Client: My target is a domain from a bacterial protein annotated as containing a phytochrome chromophore attachment site, and my binder is a nanobody.

Target sequence: MVQTLHSLVSSLAIAQNESELRSRFMDCARELFEAETWGWKSLNDRFEIVDCELQGVSNTILKHYQEVGCDRDPLMRFAIEHHTPVHEQIIFTSEQWQCSLIYQHVFSRYHIEHIAIAPIIGNGRLLGKMYVART

Starting nanobody: EVQLVESGGGVVQPGGSLRLSCAASGSPVSDGLTAWYRQAPGKQRELVALINQDGLIISADSVKGRFTISRVNAKDTVYLQMNSLRPEDTALYYCYMFKVGPYDVDDYWGQGTLVTVSS

Structure prediction before any mutation:
């Protein structure tokens, strides 16, 4: 999952057509990544969501995520700092993951046990993120 | 306070080897993800290799088969064994640690150790 996501982001994240990449990802993520939940979020310069497309999960997950905030999401922080896709097992042990605020307050409520995210970087700025997840 | 101190840099001929060491204090090296980054003059800092708490290793494609990251928890030290060195490996090499807690994350950088590969 993370290797496939890394390859996709590396080959397509520098593409001039972000909208086409988004459409292709949202149409194909279930088959490409065997994902049960996937999404695309576009962010402004203050890391606020300005657009979001989700599949396989209720949009109420966005409210719970906002209650935690992206600065308390270690996956997002690692991905932004290093401009790289990240899976929870890269930065957490299983125990650390299950005890984390982001897991307990957000992902466990939606039966999401495994998640990988990738930042979308343009001109050195975070433009958004894409993610794939499963039980 | 966590501190990371690199050592082992130097001047070496192409094809040579060096071993970098990163000694951690203020936190066990096993408590977080540790990594080596490098920055050549005029270039962006790039990941060389990382090792996480469970021993998962990820290396940059440019160094696969030549560089090996390892960790010795009893010494609180992370190593980068660099073999088959090339002039393009010339850079300042940094040790890095990323720690996750339930509510926050912390990251730490060393000062760097210089590796020069030249004839």
């Amino acid at each position: 999952m993370v290797q496939t996501l890394h390859s996709l982001v590396s080959s397509l994240a520098i593409a001039q057509n972000e909208s086409e990449l988004r459409s292709r990802f949202m149409d194909c993520a279930r088959e490409l990544f065997e994902a049960e939940t996937w999404g695309w979020k576009s962010l402004n310069d203050r890391f606020e969501i300005v657009d979001c497309e989700l599949q396989g999960v209720s949009n109420t997950i966005l409210k719970h995520y906002q209650e935690v905030g992206c600065d308390r999401d270690p996956l997002m922080r690692f991905a932004i700092e290093h401009h790289t896709p990240v899976h929870e097992q890269i930065i957490f042990t299983s125990e650390q993951w299950q005890c984390s605020l982001i897991y307990q307050h957000v992902f466990s409520r939606y039966h999401i046990e495994h998640i990988a995210i990738a930042p979308i970087i343009g001109n050195g700025r975070l433009l958004g993120k894409m993610y794939v997840a499963r039980t | 306070e966590v501190q990371l101190v690199e050592s082992g840099g130097g001047v070496v001929q192409p094809g040579g080897s060096l071993r970098l060491s990163c000694a951690a204090s203020g936190s066990p090296v096993s408590d977080g993800l540790t990594a080596w980054y490098r920055q050549a003059p005029g270039k962006q800092r790039e990941l060389v290799a990382l090792i996480n708490q469970d021993g998962l290793i990820i290396s940059a494609d440019s160094v696969k088969g030549r560089f090996t990251i390892s960790r010795v928890n009893a010494k609180d030290t992370v190593y980068l064994q660099m073999n088959s060195l090339r002039p393009e490996d010339t850079a300042l090499y940094y040790c890095y640690m990323f720690k996750v807690g339930p509510y926050d994350v912390d990251d730490y950088w060393g000062q760097g150790t210089l590796v020069t590969v030249s004839s």

What is the binding site like?

Consultant: Numbering each chain sequentially, the target offers hydrophobic P74, F78, I90, I91 and L101 on helices, and F92 on a loop. Polar R72, R77, E81, H82, T93 and Q96 accompany them. The nanobody meets this surface mainly with CDR2 and CDR3, plus L33 in CDR1 and framework Y37. All the complexes are computer models, so every binding outcome is a prediction.

Client: How does the candidate with N52A in CDR2 and P102Y in CDR3 fare?

Consultant: It ranks worse than the start. Binder N52 originally hydrogen-bonds to the backbone of target Q89 and I90, and P102 makes a backbone bond with target L101. The candidate has no reliable pose, so the cause is unclear.

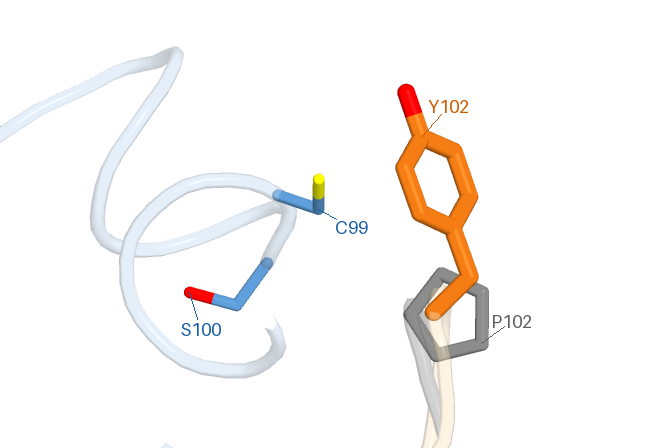
P102Y near target C99 and S100, with the old side chain gray, the new one orange and target residues blue. The close-ups each come from a single predicted structure, whose polar contacts are dashed; the text goes by what most predictions agree on, which may be fewer bonds.

Client: What about P102Y with F98Y, also in CDR3?

Consultant: The modelled interaction gets stronger, making this the best design so far. Y98 keeps phenylalanine's packing against target F78 and I91 and adds a hydrogen bond to the target's P74 backbone. Y102 lies against target C99 and S100. Either could help.

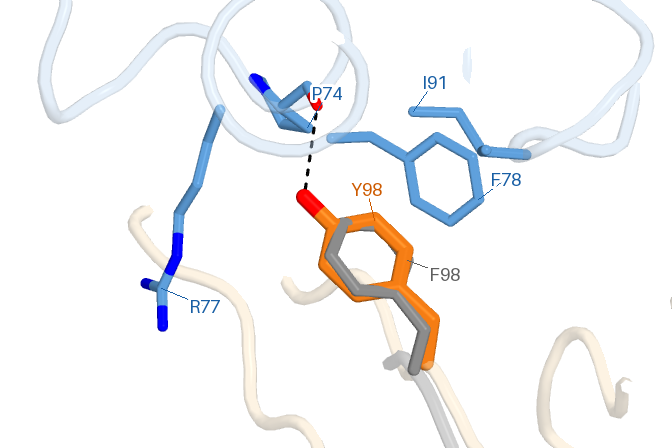
F98Y with target P74, R77, F78 and I91.

Client: Suppose we add L33R and, in CDR3, Y103F?

Consultant: That ranks far worse, with no dependable pose. Binder L33 sits against target F78, I90 and I91, while Y103 only grazes R72 and L101. Putting a charge on that hydrophobic patch is the likelier problem.

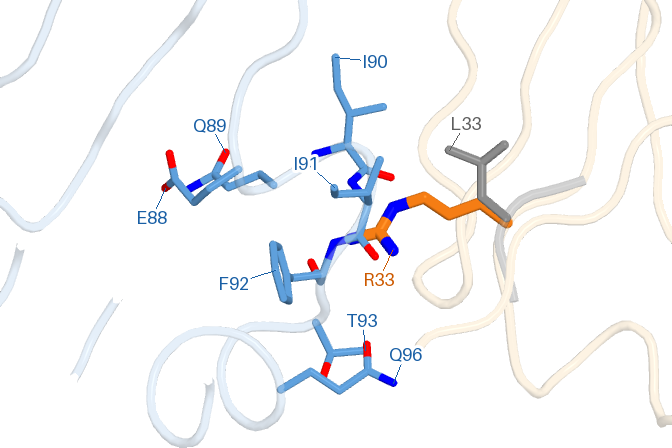
L33R overlaid on the earlier pose, near target I90, I91 and F92.

Client: And D54T in CDR2 with Y103D?

Consultant: This candidate ranks better, and both replacements carry forward. T54 touches target T93 less than aspartate does, while D103 settles against target L101. Binder V100 gains contact with target I91, and Y102 loses target C99. Aspartate may suit the nearby target R72, though no salt bridge appears here.

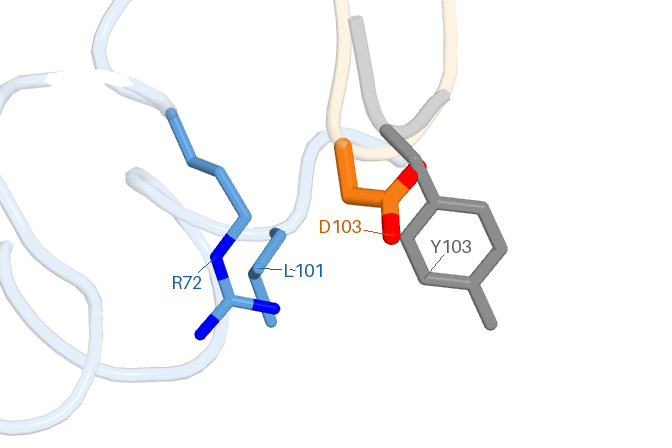
Y103D with target R72 and L101.

Client: What do D31E in CDR1 and Q53R in CDR2 do?

Consultant: They leave the modelled interaction much weaker and the pose uncertain. Binder D31 only brushes target Q96, but Q53 hydrogen-bonds to it and to the I91 backbone, and rests on T93. A longer, charged arginine may not fit that arrangement.

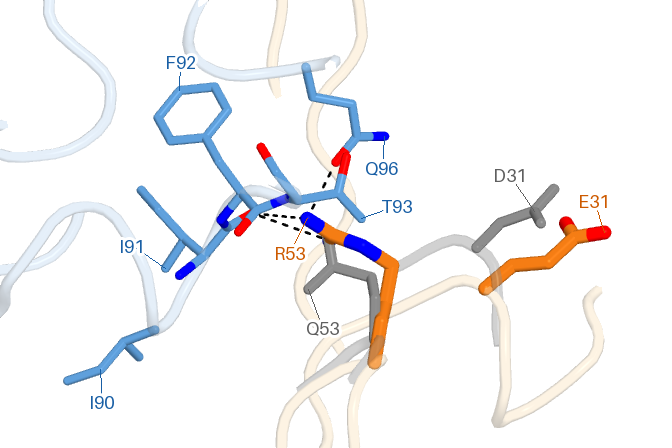
Q53R and D31E with target I91, T93 and Q96.

Client: How about Y102L and V105Q in CDR3?

Consultant: The pair ranks far worse and yields no trustworthy pose. Binder Y102 covers target S100 and L101, and V105 contacts target P74 and R77. Losing the ring or introducing a longer polar side chain could each unsettle the loop.

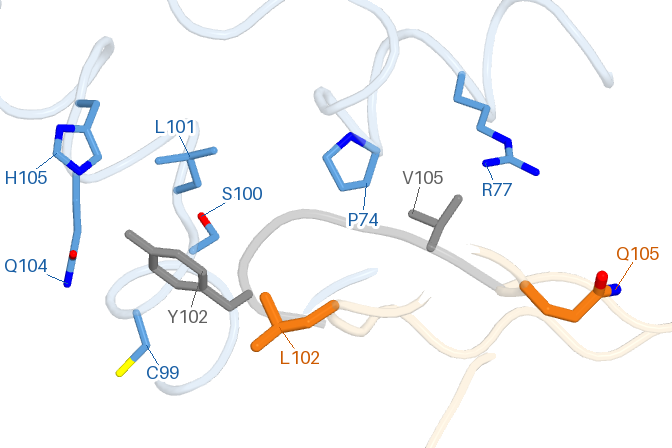
Y102L and V105Q overlaid on the earlier pose, near target P74, R77, S100 and L101.

Client: What if N52A comes with V105A?

Consultant: The modelled interaction strengthens, and this becomes the best design so far. A52 gives up asparagine's backbone bonds but still packs against target I90, and A105 hardly reaches target P74 and R77. Binder Q53 loses its bond to target I91, while D103 gains a salt bridge with target R72. Smaller side chains may let the loops resettle. N52A and P102Y now coexist in an improved design, so their effect seems to depend on context.

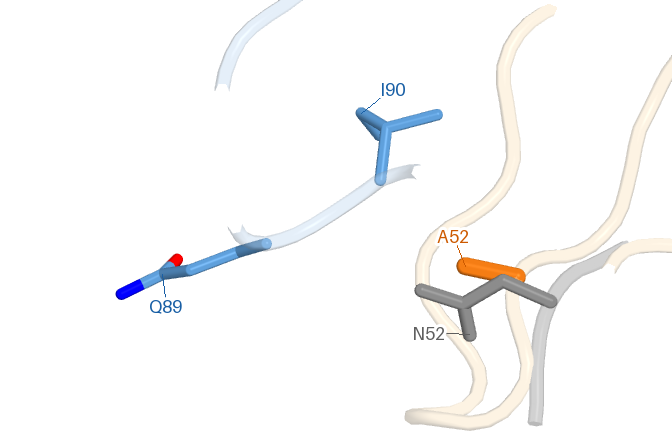
N52A with target Q89 and I90.

Client: How does P28A in CDR1 with Y98F compare?

Consultant: It ranks worse. Neither residue at binder position 28 makes lasting contact. F98 packs against target P74, F78 and I91 but cannot hydrogen-bond to the P74 backbone. That points to the hydroxyl, although P28A could alter its loop's shape.

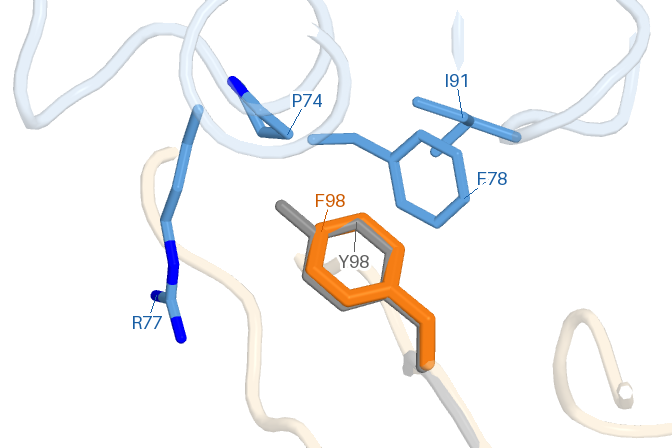
Y98F with target P74, R77, F78 and I91.

Client: And Q53H with Y102L?

Consultant: Here the modelled interaction is far weaker. H53 actually adds hydrogen bonds to the backbone of target F92 and T93. L102 keeps the backbone bond to target L101 but trades packing on S100 and L101 for C99. Both candidates with L102 fare badly, suggesting that tyrosine fits better.

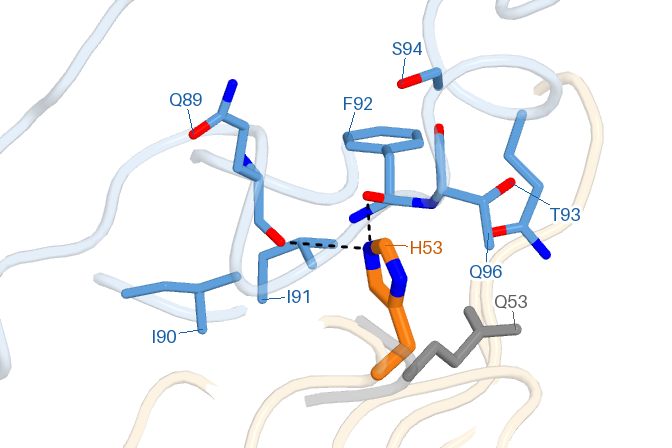
Q53H with target F92, T93 and Q96.

Client: What happens with D103Y and its neighbor D104G?

Consultant: The candidate ranks worse. Y103 still contacts target L101 but loses the R72 salt bridge, a plausible cost despite new contacts elsewhere. Binder position 104 is peripheral with either residue, though glycine may loosen the loop.

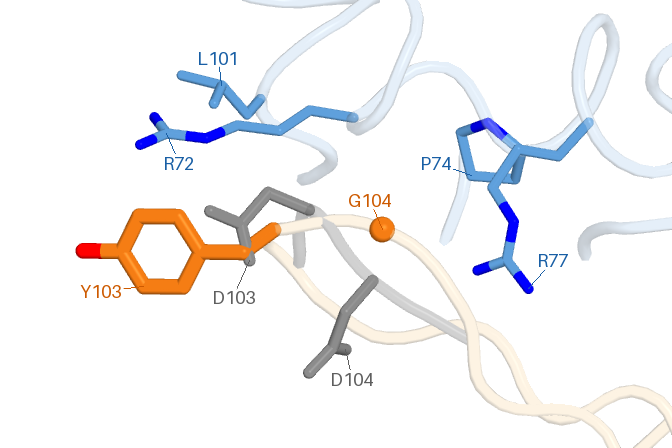
D103Y and D104G with target R72, P74, R77 and L101.

Client: Take L33I together with Y98G.

Consultant: The modelled interaction weakens sharply, and no convincing pose emerges. Glycine removes the ring covering target F78 and I91 along with its bond to P74. That probably outweighs reshaping binder L33, which contacts target F78 and I90.

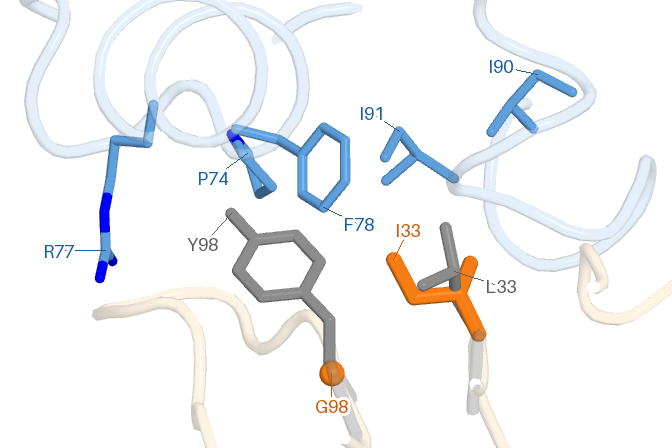
L33I and Y98G overlaid on the earlier pose, near target P74, F78, I90 and I91.

Client: What about V100D and A105E in CDR3?

Consultant: They rank far worse, without a reliable pose. Binder V100 nestles among target P74, I91 and F92, where burying a carboxylate should be costly. A105 is near target R77, but any attraction to glutamate evidently fails to rescue the pair.

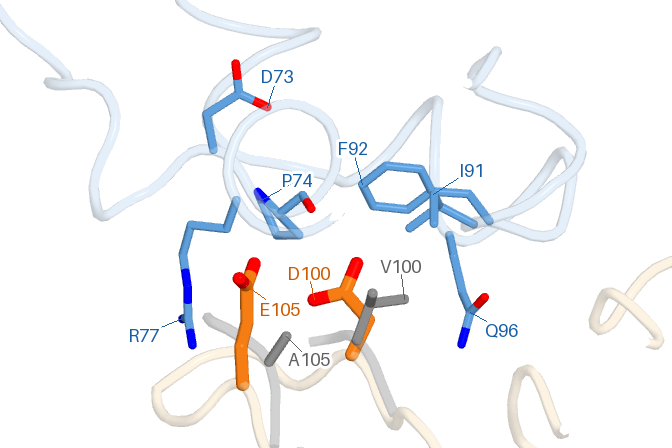
V100D and A105E overlaid on the earlier pose, near target P74, R77, I91 and F92.

Client: And Y98I with D104S?

Consultant: A much weaker modelled interaction results. I98 retains target F78 but loses I91 and the P74 bond, and binder D107 loses its salt bridge with target R77. S104 stays marginal. Hydrophobicity alone seems insufficient at binder position 98.

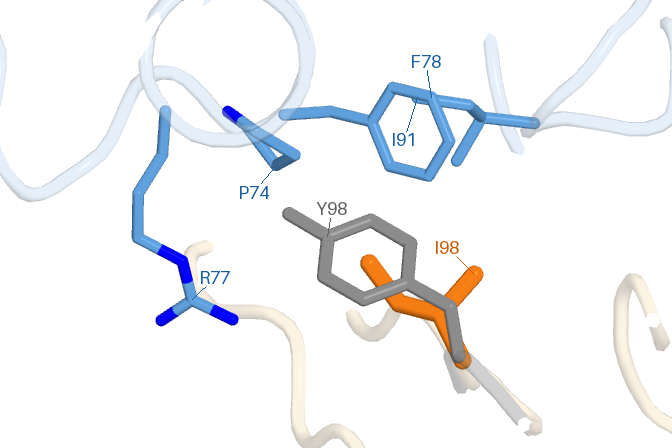
Y98I with target P74, R77, F78 and I91.

Client: How do A52R and I58W in CDR2 fare?

Consultant: Together they rank far worse, and the pose is unresolved. Binder A52 and I58 both press on target I90, so much larger side chains probably crowd it.

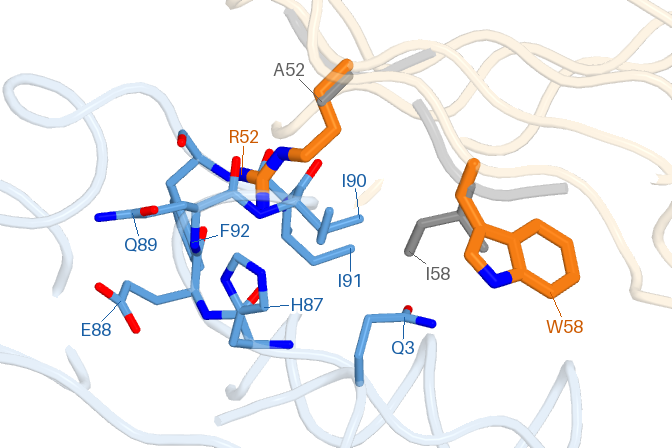
A52R and I58W overlaid on the earlier pose, near target Q89, I90 and I91.

Client: What of L33V with G101R in CDR3?

Consultant: The modelled interaction gets weaker. The shorter V33 keeps target I90 and gains I91 but loses F78, which may matter. Binder R101 merely skims target P74, as glycine does F92. A new salt bridge from binder D104 to target R77 does not compensate.

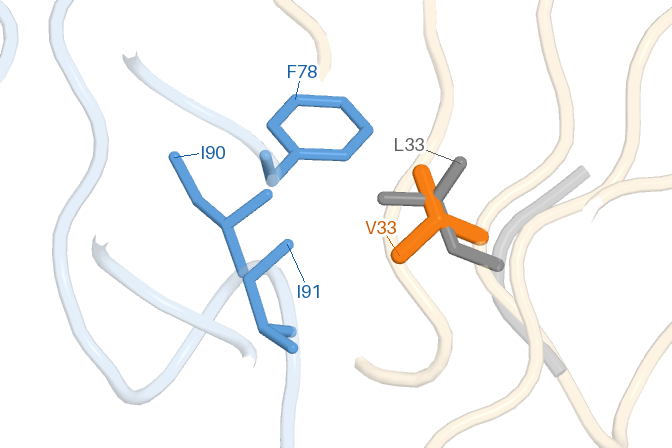
L33V with target F78, I90 and I91.

Client: Suppose we use A52K and A105Y?

Consultant: That ranks far worse, with no credible pose. Both alanines give way to bulk, one against target I90 and the other beside P74 and R77. Like arginine, lysine at binder position 52 may be too long and charged.

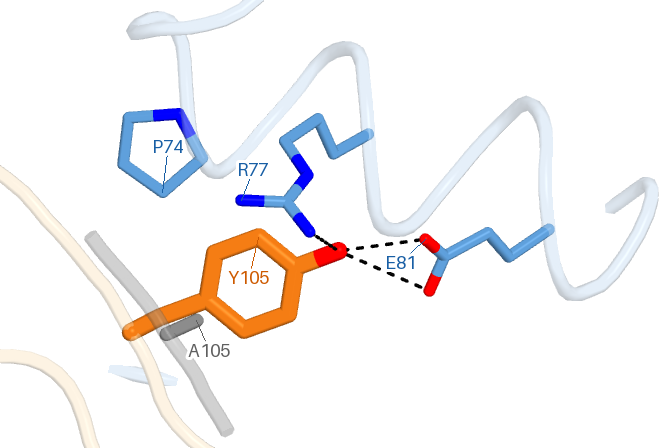
A105Y with target P74, R77 and E81.

Client: And Y98F with Y102P?

Consultant: Restoring these starting residues makes the modelled interaction far weaker. F98 lacks the bond to target P74, and P102 keeps its backbone bond to target L101 but loses tyrosine's packing. The salt bridge from binder D107 to target R77 also disappears. The drop exceeds that of the other Y98F candidate, suggesting Y102 contributes too.

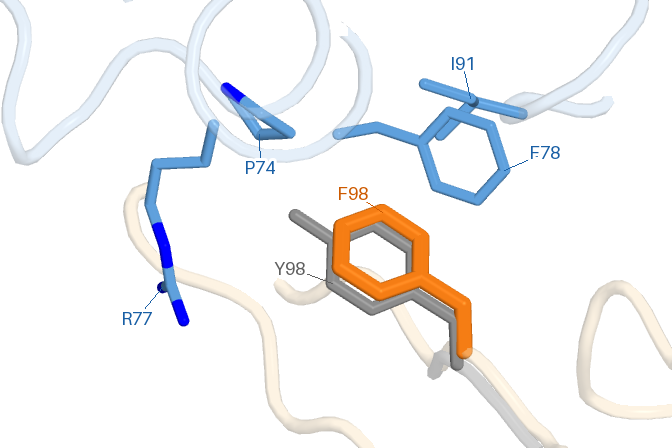
Y98F beside target P74, R77, F78 and I91.

Client: What about Y96F in CDR3 with D103E?

Consultant: It ranks about the same, so the best design so far stands. F96 still packs against target F78 and H82, without the hydrogen bond to H82. E103 preserves the target R72 salt bridge and L101 contact. Both replacements appear tolerated, unless their effects cancel.

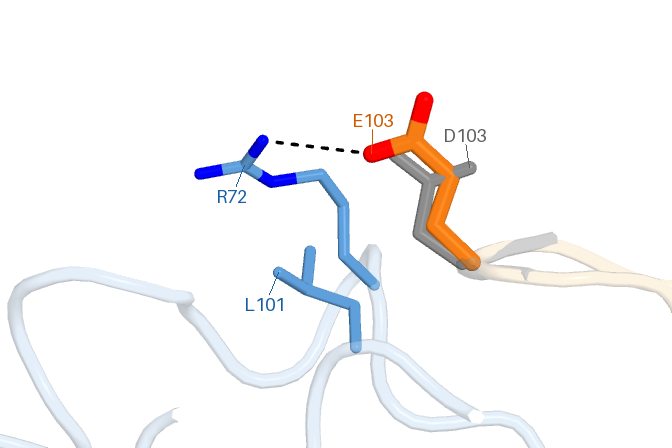
D103E with target R72 and L101.

Client: Which design is best overall?

Consultant: The one carrying N52A, D54T, F98Y, P102Y, Y103D and V105A. It ranks far better than the start, with a confidently predicted interface.

Final nanobody: EVQLVESGGGVVQPGGSLRLSCAASGSPVSDGLTAWYRQAPGKQRELVALIAQTGLIISADSVKGRFTISRVNAKDTVYLQMNSLRPEDTALYYCYMYKVGYDDADDYWGQGTLVTVSS

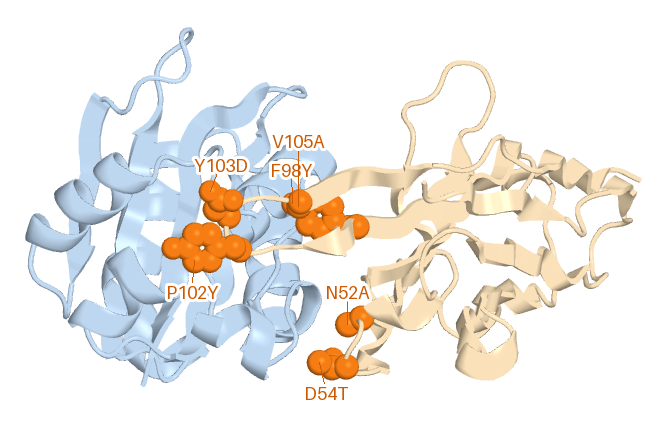
The final complex, with the target pale blue, the binder pale orange and side chains changed from the start as orange spheres.

Client: So what does this target want from a binder?

Consultant: The predictions favor close hydrophobic cover of target F78, I90 and I91. Binder L33, L50, A52, L56 and I58 surround I90, while V100 meets target P74, I91 and F92. Tyrosine is favored at binder position 98, for its ring and its bond to the P74 backbone, and at 102, over target S100 and L101.

Around that core, the models favor an acidic residue at binder position 103 for target R72, and retain D107 against target R77, Q53 against T93, and Y37 and an aromatic residue at 96 against H82. Because the replacements come in pairs, individual roles remain inferences. Still, the predictions argue against charges at binder positions 33, 52 and 100, arginine or histidine at 53, bulk at 52, 58 and 105, and losing the ring at 98 or 102.